Sequential replacements in a nanobody modelled against a cupin domain-containing protein from Actinomycetota

The surface covered by the binder combines a greasy patch, a positive charge and a polar pocket. Near the start of the target chain, a short helical stretch and the loop after it present a lysine, a phenylalanine and a glycine. Beside them, strands contribute another phenylalanine, two histidines, a glutamate and a tyrosine, and a later loop adds a further histidine and an aspartate. The target is a cupin domain-containing protein from Actinomycetota, and the binder is a nanobody, a single antibody domain that makes contact mainly through three loops, CDR1 to CDR3. Every structure and outcome reported here was computed by models, and none has been tested in the laboratory.

Target sequence: MSYAKKNLNDVEDSAVKFGLTESQEARFARSEIGAEQTGMNYLKVKPSRKEAFAHRHETAEEVYLVLAGSGRVKLDDDLVDLAPFDLVRVGPGITRRFEAGPDGLDVLVFGPHVDGDADVVSGFWD

Starting nanobody sequence: EVQLVESGGGLVQPGGSLRLSCTASGMISPINVMGWYRQAPGNQRELAATISNVGKPIYADSVKGRFTISRDKNTVYLQMNSLKPEDTAVYYCHLEEIPSSIDLYDYWGQGTQVTVSS

Co-folded model of the target and the binder:
């Protein structure tokens, strides 16, 4: 089809089946609307918790839009405070992980879909 | 590159048991879930059971109490007890993984037939 529509509230929270519900919710949108080139995730980090994992991309950038709440993102060795409607572009090679403030942190993340481009990084901001 | 190798299907009488296994190979994100979906002729593929890399299982209502999923690293097992004719289906091993904040990848095995018949 040439277009598709779906409300993100109707997308399954993947954190349930991955066993990550203590830290976050995650709603991955690309396959839900048949997008081929654009990845998107509605990430909700629970109050005072950190995102379940850190990661980095080899070639793709990602853009993060803070929708609600507060928190921080660690970008390699830098800590950056977050407030609603902040935009953060993260280029390739930078390891990143979010932490929510006391009211939680809602982020919309999107970027180009590139197969095999990302790695989960252990031990980052434990 | 991720490959799933399944075994354990077959023909069994009602009330019998089968044990399915599936081993995943290749580079797999540490954030993953493995499990089994099944498809009877004329039906959509449906969840039977999954288990995350941290060991939390999820079962479809239709198999609760009869099926037990377990996992050892990249090998998942489905113990199917008290089998009924309605359990007849092709059972597909499934792996989902999260390698980044925007991607969710999944992989399917070739499927193994389970037939419950007198």
């Amino acid at each position: 089809m040439s277009y598709a529509k779906k409300n993100l509230n109707d997308v399954e929270d993947s954190a349930v089946k991955f066993g990550l519900t203590e830290s976050q919710e995650a709603r991955f949108a690309r396959s839900e609307i048949g997008a081929e080139q654009t990845g998107m995730n509605y990430l909700k980090v629970k109050p005072s918790r950190k995102e379940a994992f850190a990661h980095r991309h080899e070639t793709a950038e990602e853009v993060y839009l803070v929708l609600a709440g507060s928190g921080r993102v660690k970008l390699d060795d830098d800590l950056v405070d977050l407030a609603p409607f902040d935009l953060v572009r993260v280029g390739p090679g930078i390891t990143r992980r979010f932490e929510a403030g006391p009211d939680g942190l809602d982020v919309l993340v999107f970027g180009p879909h590139v197969d095999g481009d990302a790695d989960v990084v252990s031990g980052f901001w434990d | 590159e991720v490959q799933l190798v399944e075994s354990g299907g077959g023909l069994v009488q009602p009330g019998g048991s089968l044990r399915l296994s599936c081993t995943a190979s290749g580079m797999i994100s540490p954030i993953n879930v493995m499990g089994w979906y099944r498809q009877a002729p004329g039906n959509q593929r449906e969840l039977a059971a999954t288990i995350s890399n941290v060991g939390k299982p999820i079962y479809a209502d239709s198999v609760k109490g009869r099926f037990t999923i377990s996992r050892d690293k990249n090998t998942v097992y489905l113990q199917m007890n008290s089998l009924k004719p309605e359990d007849t289906a092709v059972y597909y091993c499934h792996l989902e993984e999260i390698p980044s904040s925007i991607d969710l990848y999944d992989y399917w095995g070739q499927g193994t037939q389970v037939t419950v018949s007198s």

Residues were numbered sequentially along each chain. In the starting model, CDR3 did most of the work. The binder's I98 and L104 packed against the target's F18 and F28, E96 formed a salt bridge with the target's K17, and S101 and I102 reached the strands around the target's N41, H55 and E62. At the far end of the loop, D103 and Y105 met the target's H113 and D115. V33 in CDR1 and S52 and I58 in CDR2 closed over the target's V16, K17 and F18. Each trial below was compared with the running best, which was at first this starting design.

Trial 1 combined V33F in CDR1 with D103M in CDR3. The modelled interaction got much weaker, and the running best was kept. V33 had packed on the target's K17 and F18, while D103 had hydrogen-bonded to the target's H113. The model with both replacements was too uncertain for its new contacts to be read, so the contacts do not explain the loss or divide it between the two.

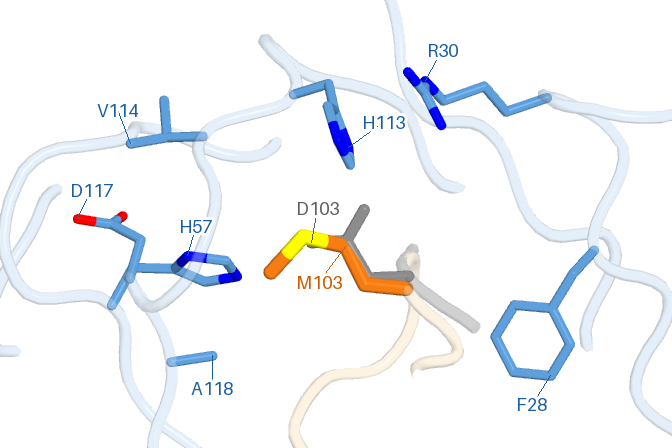
Close-up of D103M, with the old side chain in gray, the new one in orange and target residues including R30, H57, H113 and V114 in blue. Only one of the repeated predictions is pictured each time, with dashes for its possible hydrogen bonds; the description keeps to bonds found in a majority of the models.

Trial 2 paired N32Q in CDR1 with S100T in CDR3. This made the modelled interaction weaker, and neither replacement was carried forward. Residue 32 only grazed the target's F18 before and after, and residue 100 packed on the target's H55 in both models. The visible change was next door, where the binder's Y105 exchanged its hydrogen bond to the target's D115 for bonds to the backbone of the target's V114 and G116. That shift may have contributed, but its origin cannot be assigned to either replacement.

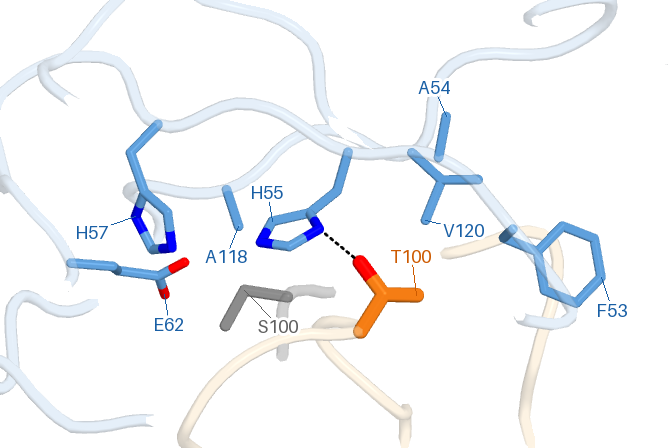
Close-up of S100T, with the target's H55, H57, E62 and A118 among the residues drawn.

Trial 3 joined M34L in CDR1 to S101A in CDR3. The modelled interaction got stronger, and both replacements entered the running best. Residue 34 had no steady contact with the target in either form. S101 had used its side chain to hydrogen-bond with the target's H55, E62 and Y64; A101 gave up those bonds but kept its backbone hydrogen bonds to the target's N41 and H55 and its packing on V109. One possible reason for the gain is that burying the serine hydroxyl had cost more than its bonds returned, although M34L may share the credit.

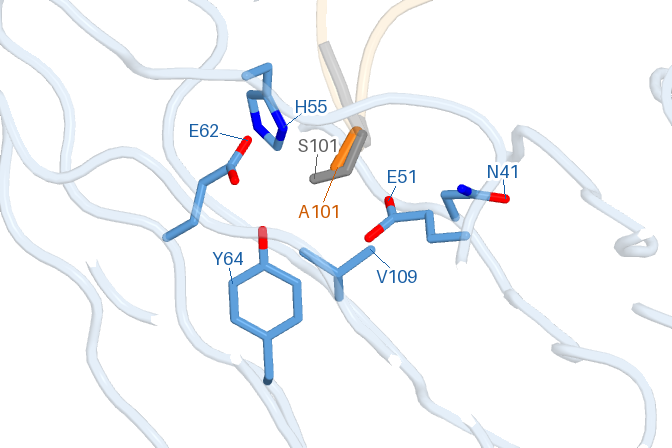
Close-up of S101A, with the target's N41, H55, E62, Y64 and V109 among the residues drawn.

Trial 4 tested S100G alone, in CDR3. The modelled interaction was essentially unchanged, so the running best stayed as it was. The serine had made only light contacts, with target residues including F53, H55, H57 and E62, and the glycine kept some of them while losing touch with H57 and E62. With so little resting on this side chain, removing it probably cost little.

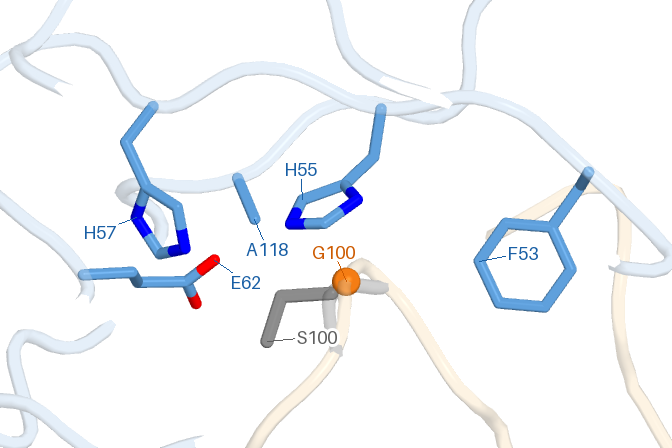
Close-up of S100G, with the target's F53, H55, H57, E62 and A118 drawn.

Trial 5 placed E96W and L104A together in CDR3. The modelled interaction became much weaker, and the running best was retained. W96 still packed on the target's K17 and F18, but the salt bridge between E96 and K17 was gone. A104 kept contact with the target's F28 and lost F18. Elsewhere, the binder's I58 let go of V16 and K17, and I98 let go of F53. The loss of an opposite charge facing K17 and of leucine's bulk against F18 are both plausible causes, which this pair cannot separate.

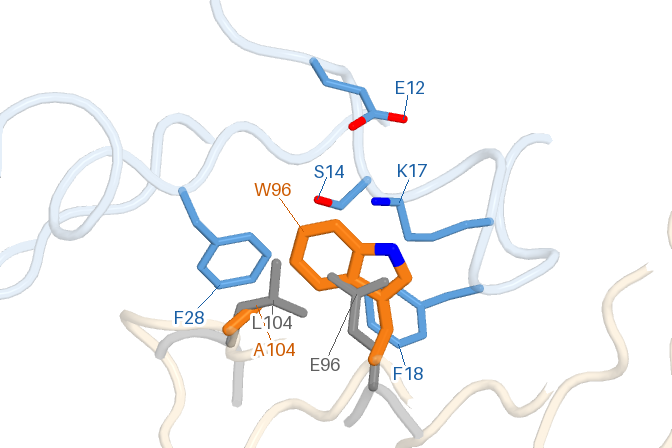
Close-up of E96W and L104A, with the target's K17, F18 and F28 among the residues drawn.

Trial 6 changed the far end of CDR3 with D103R and Y105N. A weaker modelled interaction resulted, and neither replacement was kept. D103 had formed a salt bridge with the target's R30 and a hydrogen bond with H113. R103 retained a bond to H113 and gained a salt bridge with the target's D115, but N105 had no steady contact, whereas Y105 had packed on H113 and bonded to D115. Asparagine has no aromatic ring with which to replace that packing, which may be part of the reason.

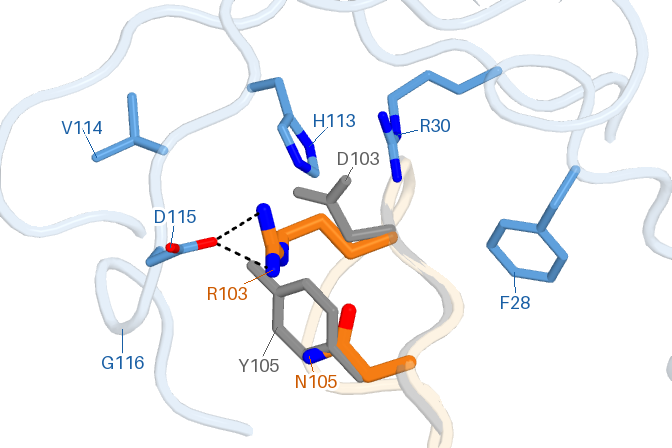
Close-up of D103R and Y105N, with the target's R30, H113, V114 and D115 among the residues drawn.

Trial 7 introduced S52L alone, in CDR2. The modelled interaction weakened greatly, and S52 was retained. Both serine and leucine packed on the target's F18, yet with L52 the binder's V33 lost its packing on K17, and I58 lost both V16 and K17. The larger side chain may have disturbed its neighbours' fit more than its own contact could repay.

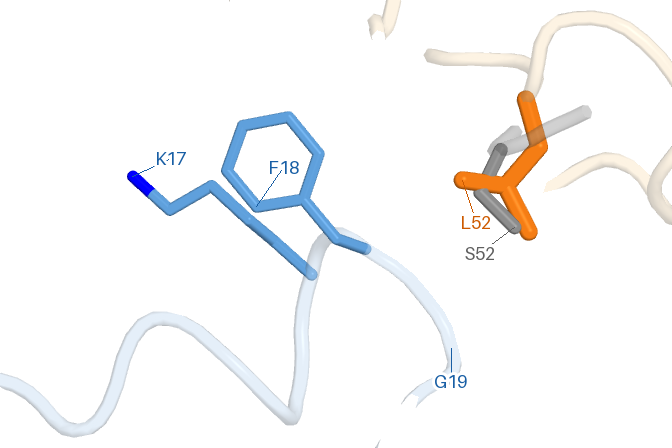
Close-up of S52L, with the target's K17, F18 and G19 drawn.

Trial 8 exchanged one greasy side chain for another at two CDR3 positions, I98L and L104V. The modelled interaction got weaker, leaving the running best unchanged. L98 still packed on the target's F18, F28 and F53, and V104 still packed on F18 and F28. The listed contacts therefore do not explain the decline, and the pair does not show which replacement mattered more.

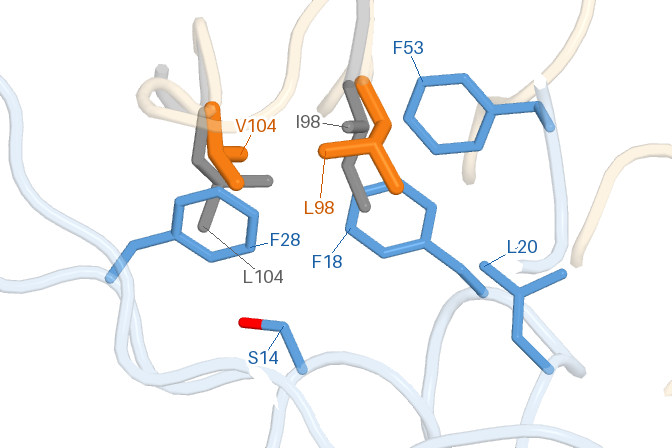
Close-up of I98L and L104V, with the target's F18, L20, F28 and F53 among the residues drawn.

Trial 9 tested P99T alone, in CDR3. The modelled interaction got stronger, and T99 joined the running best. Proline and threonine alike made only light contact with the target's H55, A118, D119 and V120. The one recorded gain was at the neighbouring S100, which now packed on the target's H57. Replacing proline may have let the loop settle slightly differently, but the contacts offer only thin support for that.

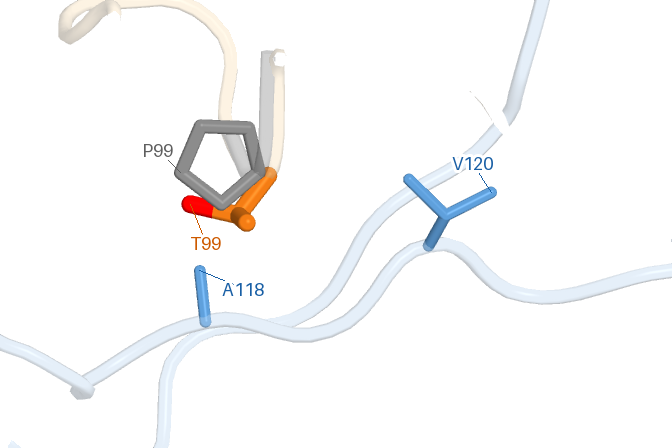
Close-up of P99T, with the target's A118 and V120 drawn.

Trial 10 combined S52G in CDR2 with S100R in CDR3. The result was a much weaker modelled interaction, and both serines stayed. G52 lost the packing on the target's F18 and merely brushed K17. R100 kept H57, lost H55, and gained packing on V114 and hydrogen bonds to the backbone of the target's P112 and V114. Meanwhile P30 and I31 lost contact with V120, and I58 with V16. The new arginine bonds evidently did not offset the combined losses in the model, whose cause cannot be pinned on one replacement.

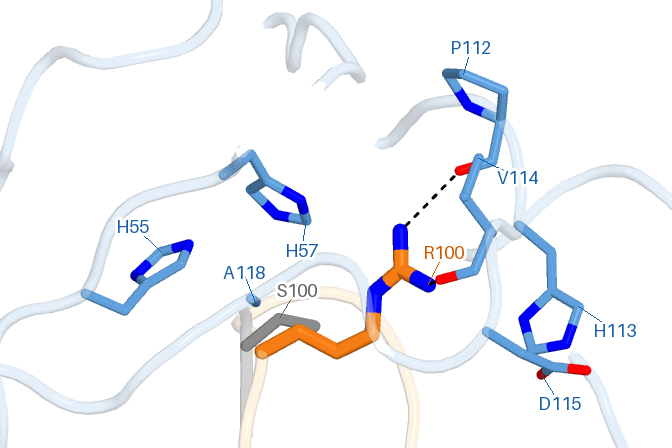
Close-up of S100R, with the target's H55, H57, P112 and V114 among the residues drawn.

Trial 11 brought together P57I in CDR2 and D103I in CDR3. The modelled interaction got stronger, and both replacements were carried forward. Residue 57 had no steady target contact in either form. D103 had hydrogen-bonded to the target's H113, whereas I103 packed on it. Around them, the side chain of S52 gained a hydrogen bond to the backbone of the target's F18, S100 gained one to H57, and the framework residue Y37 gained one to K17. I102 lost F110 and L104 lost F18. The added hydrogen bonds may account for the gain, though neither replacement can claim it alone.

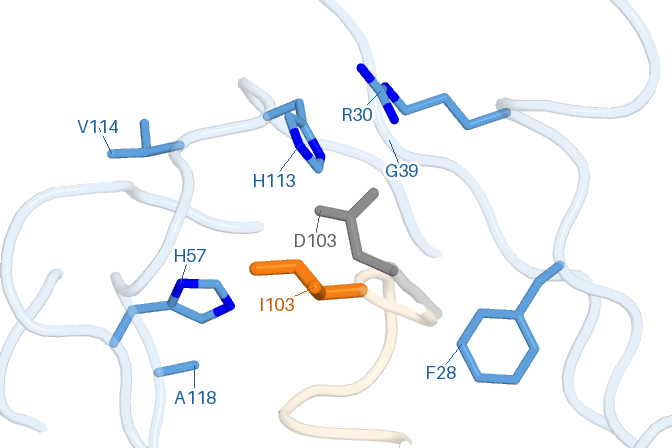
Close-up of D103I, with the target's R30, H57, H113 and V114 among the residues drawn.

Trial 12 paired I31H in CDR1 with S52M in CDR2. It left the modelled interaction much weaker, and neither replacement was adopted. I31 had packed on the target's F18 and V120, while H31 turned to L20 and F53. M52 packed on K17 and F18 but lost serine's hydrogen bond to the F18 backbone. The binder's V54 and K56 also lost G19. Methionine cannot form serine's side-chain hydrogen bond, a likely contributor alongside the change at position 31.

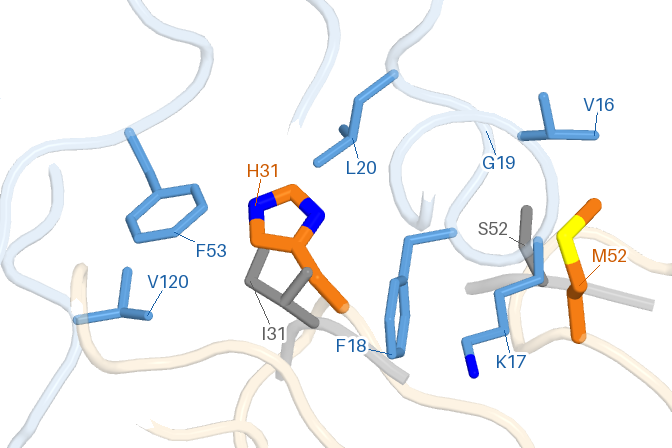
Close-up of I31H and S52M, with the target's K17, F18, F53 and V120 among the residues drawn.

Trial 13 tested A101R alone, in CDR3. The modelled interaction got weaker, and A101 remained. The arginine formed salt bridges with the target's E51 and E62 and a hydrogen bond with Y64, but the backbone bond to H55 disappeared. Farther away, P30 lost V120, and the hydrogen bonds of Y37 to K17 and of S52 to F18 were lost. Fitting a long, charged side chain where a small one had sat probably cost more than the new bonds returned.

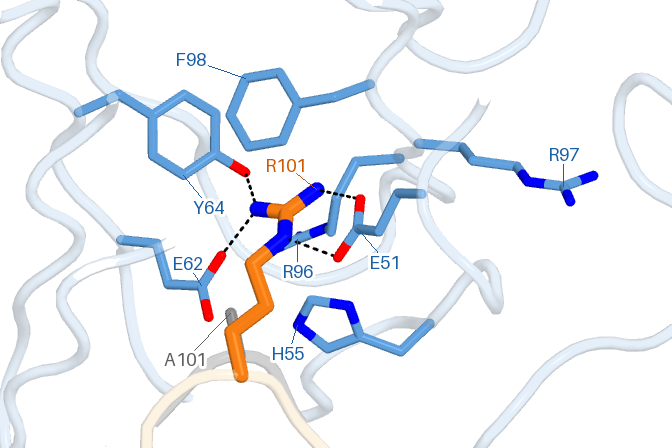
Close-up of A101R, with the target's E51, H55, E62 and Y64 among the residues drawn.

Trial 14 placed V33N in CDR1 beside S52D in CDR2. The modelled interaction fell to a much weaker level, and the running best stood. N33 gained a hydrogen bond to the backbone of the target's K17 but lost its packing on that residue, keeping only F18. D52 barely met the target and lost serine's bond to the F18 backbone. Putting more polar side chains against this partly greasy patch may have been unfavourable, with the share of each unknown.

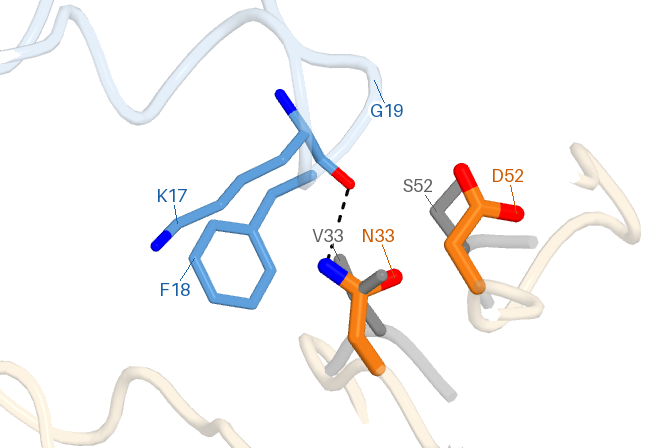
Close-up of S52D and V33N, with the target's K17, F18 and G19 drawn.

Trial 15 combined V33E in CDR1 with T99I in CDR3. The modelled interaction was much weaker, and V33 and T99 were kept. V33 had packed on the target's K17 and F18, and T99 had only skimmed H55, A118, D119 and V120. The new model was too uncertain to show what replaced those contacts, so the cause remains open.

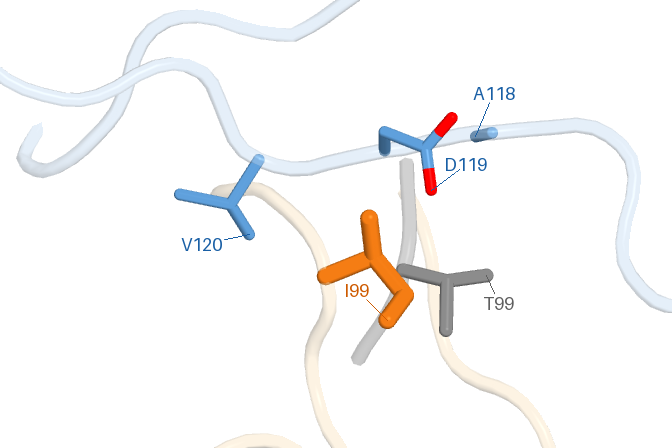
Close-up of T99I, with the target's A118, D119 and V120 drawn.

The overall best was therefore the design reached in trial 11, carrying M34L, P57I, P99T, S101A and D103I. Its modelled interaction was much stronger than that of the starting nanobody.

Final nanobody sequence: EVQLVESGGGLVQPGGSLRLSCTASGMISPINVLGWYRQAPGNQRELAATISNVGKIIYADSVKGRFTISRDKNTVYLQMNSLKPEDTAVYYCHLEEITSAIILYDYWGQGTQVTVSS

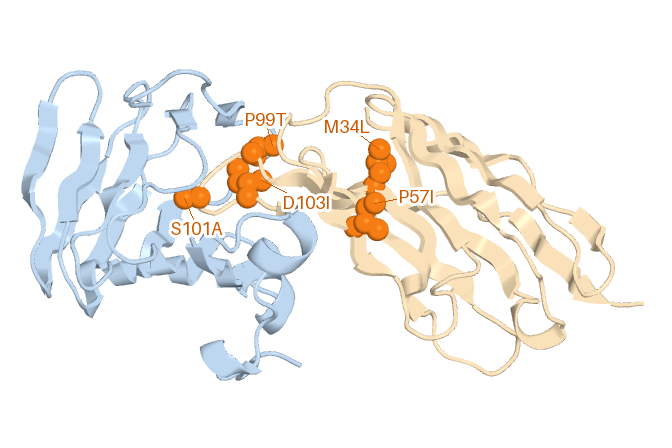
The whole final complex, with the target in pale blue, the binder in pale orange and the side chains that differ from the start shown as orange spheres.

Taken together, the predictions favor a binder that meets the target's K17 and F18 with a compact, mixed surface. Valine at 33 and serine at 52 are the choices to keep: every replacement tried at either position accompanied a much weaker result, although only S52L was tested alone. E96 suits the positive K17, and I98 and L104 suit the phenylalanines at F18 and F28, but the evidence for all three comes from paired replacements. Beside the target's H55 and V109, position 101 favors a small side chain; alanine did well together with M34L, and arginine alone did worse despite its new salt bridges. Position 100 tolerated glycine in an earlier background, while threonine and arginine appeared only in weaker pairs. Threonine at 99 was favored on its own. Near H113, isoleucine at 103 and tyrosine at 105 are the best-supported choices, though D103M sat in a much weaker pair, so greasiness alone is not a safe rule at 103. What to avoid is bulk at 52, a long charged side chain at 101, and trust in a new hydrogen bond or salt bridge without checking what the neighbouring residues lose.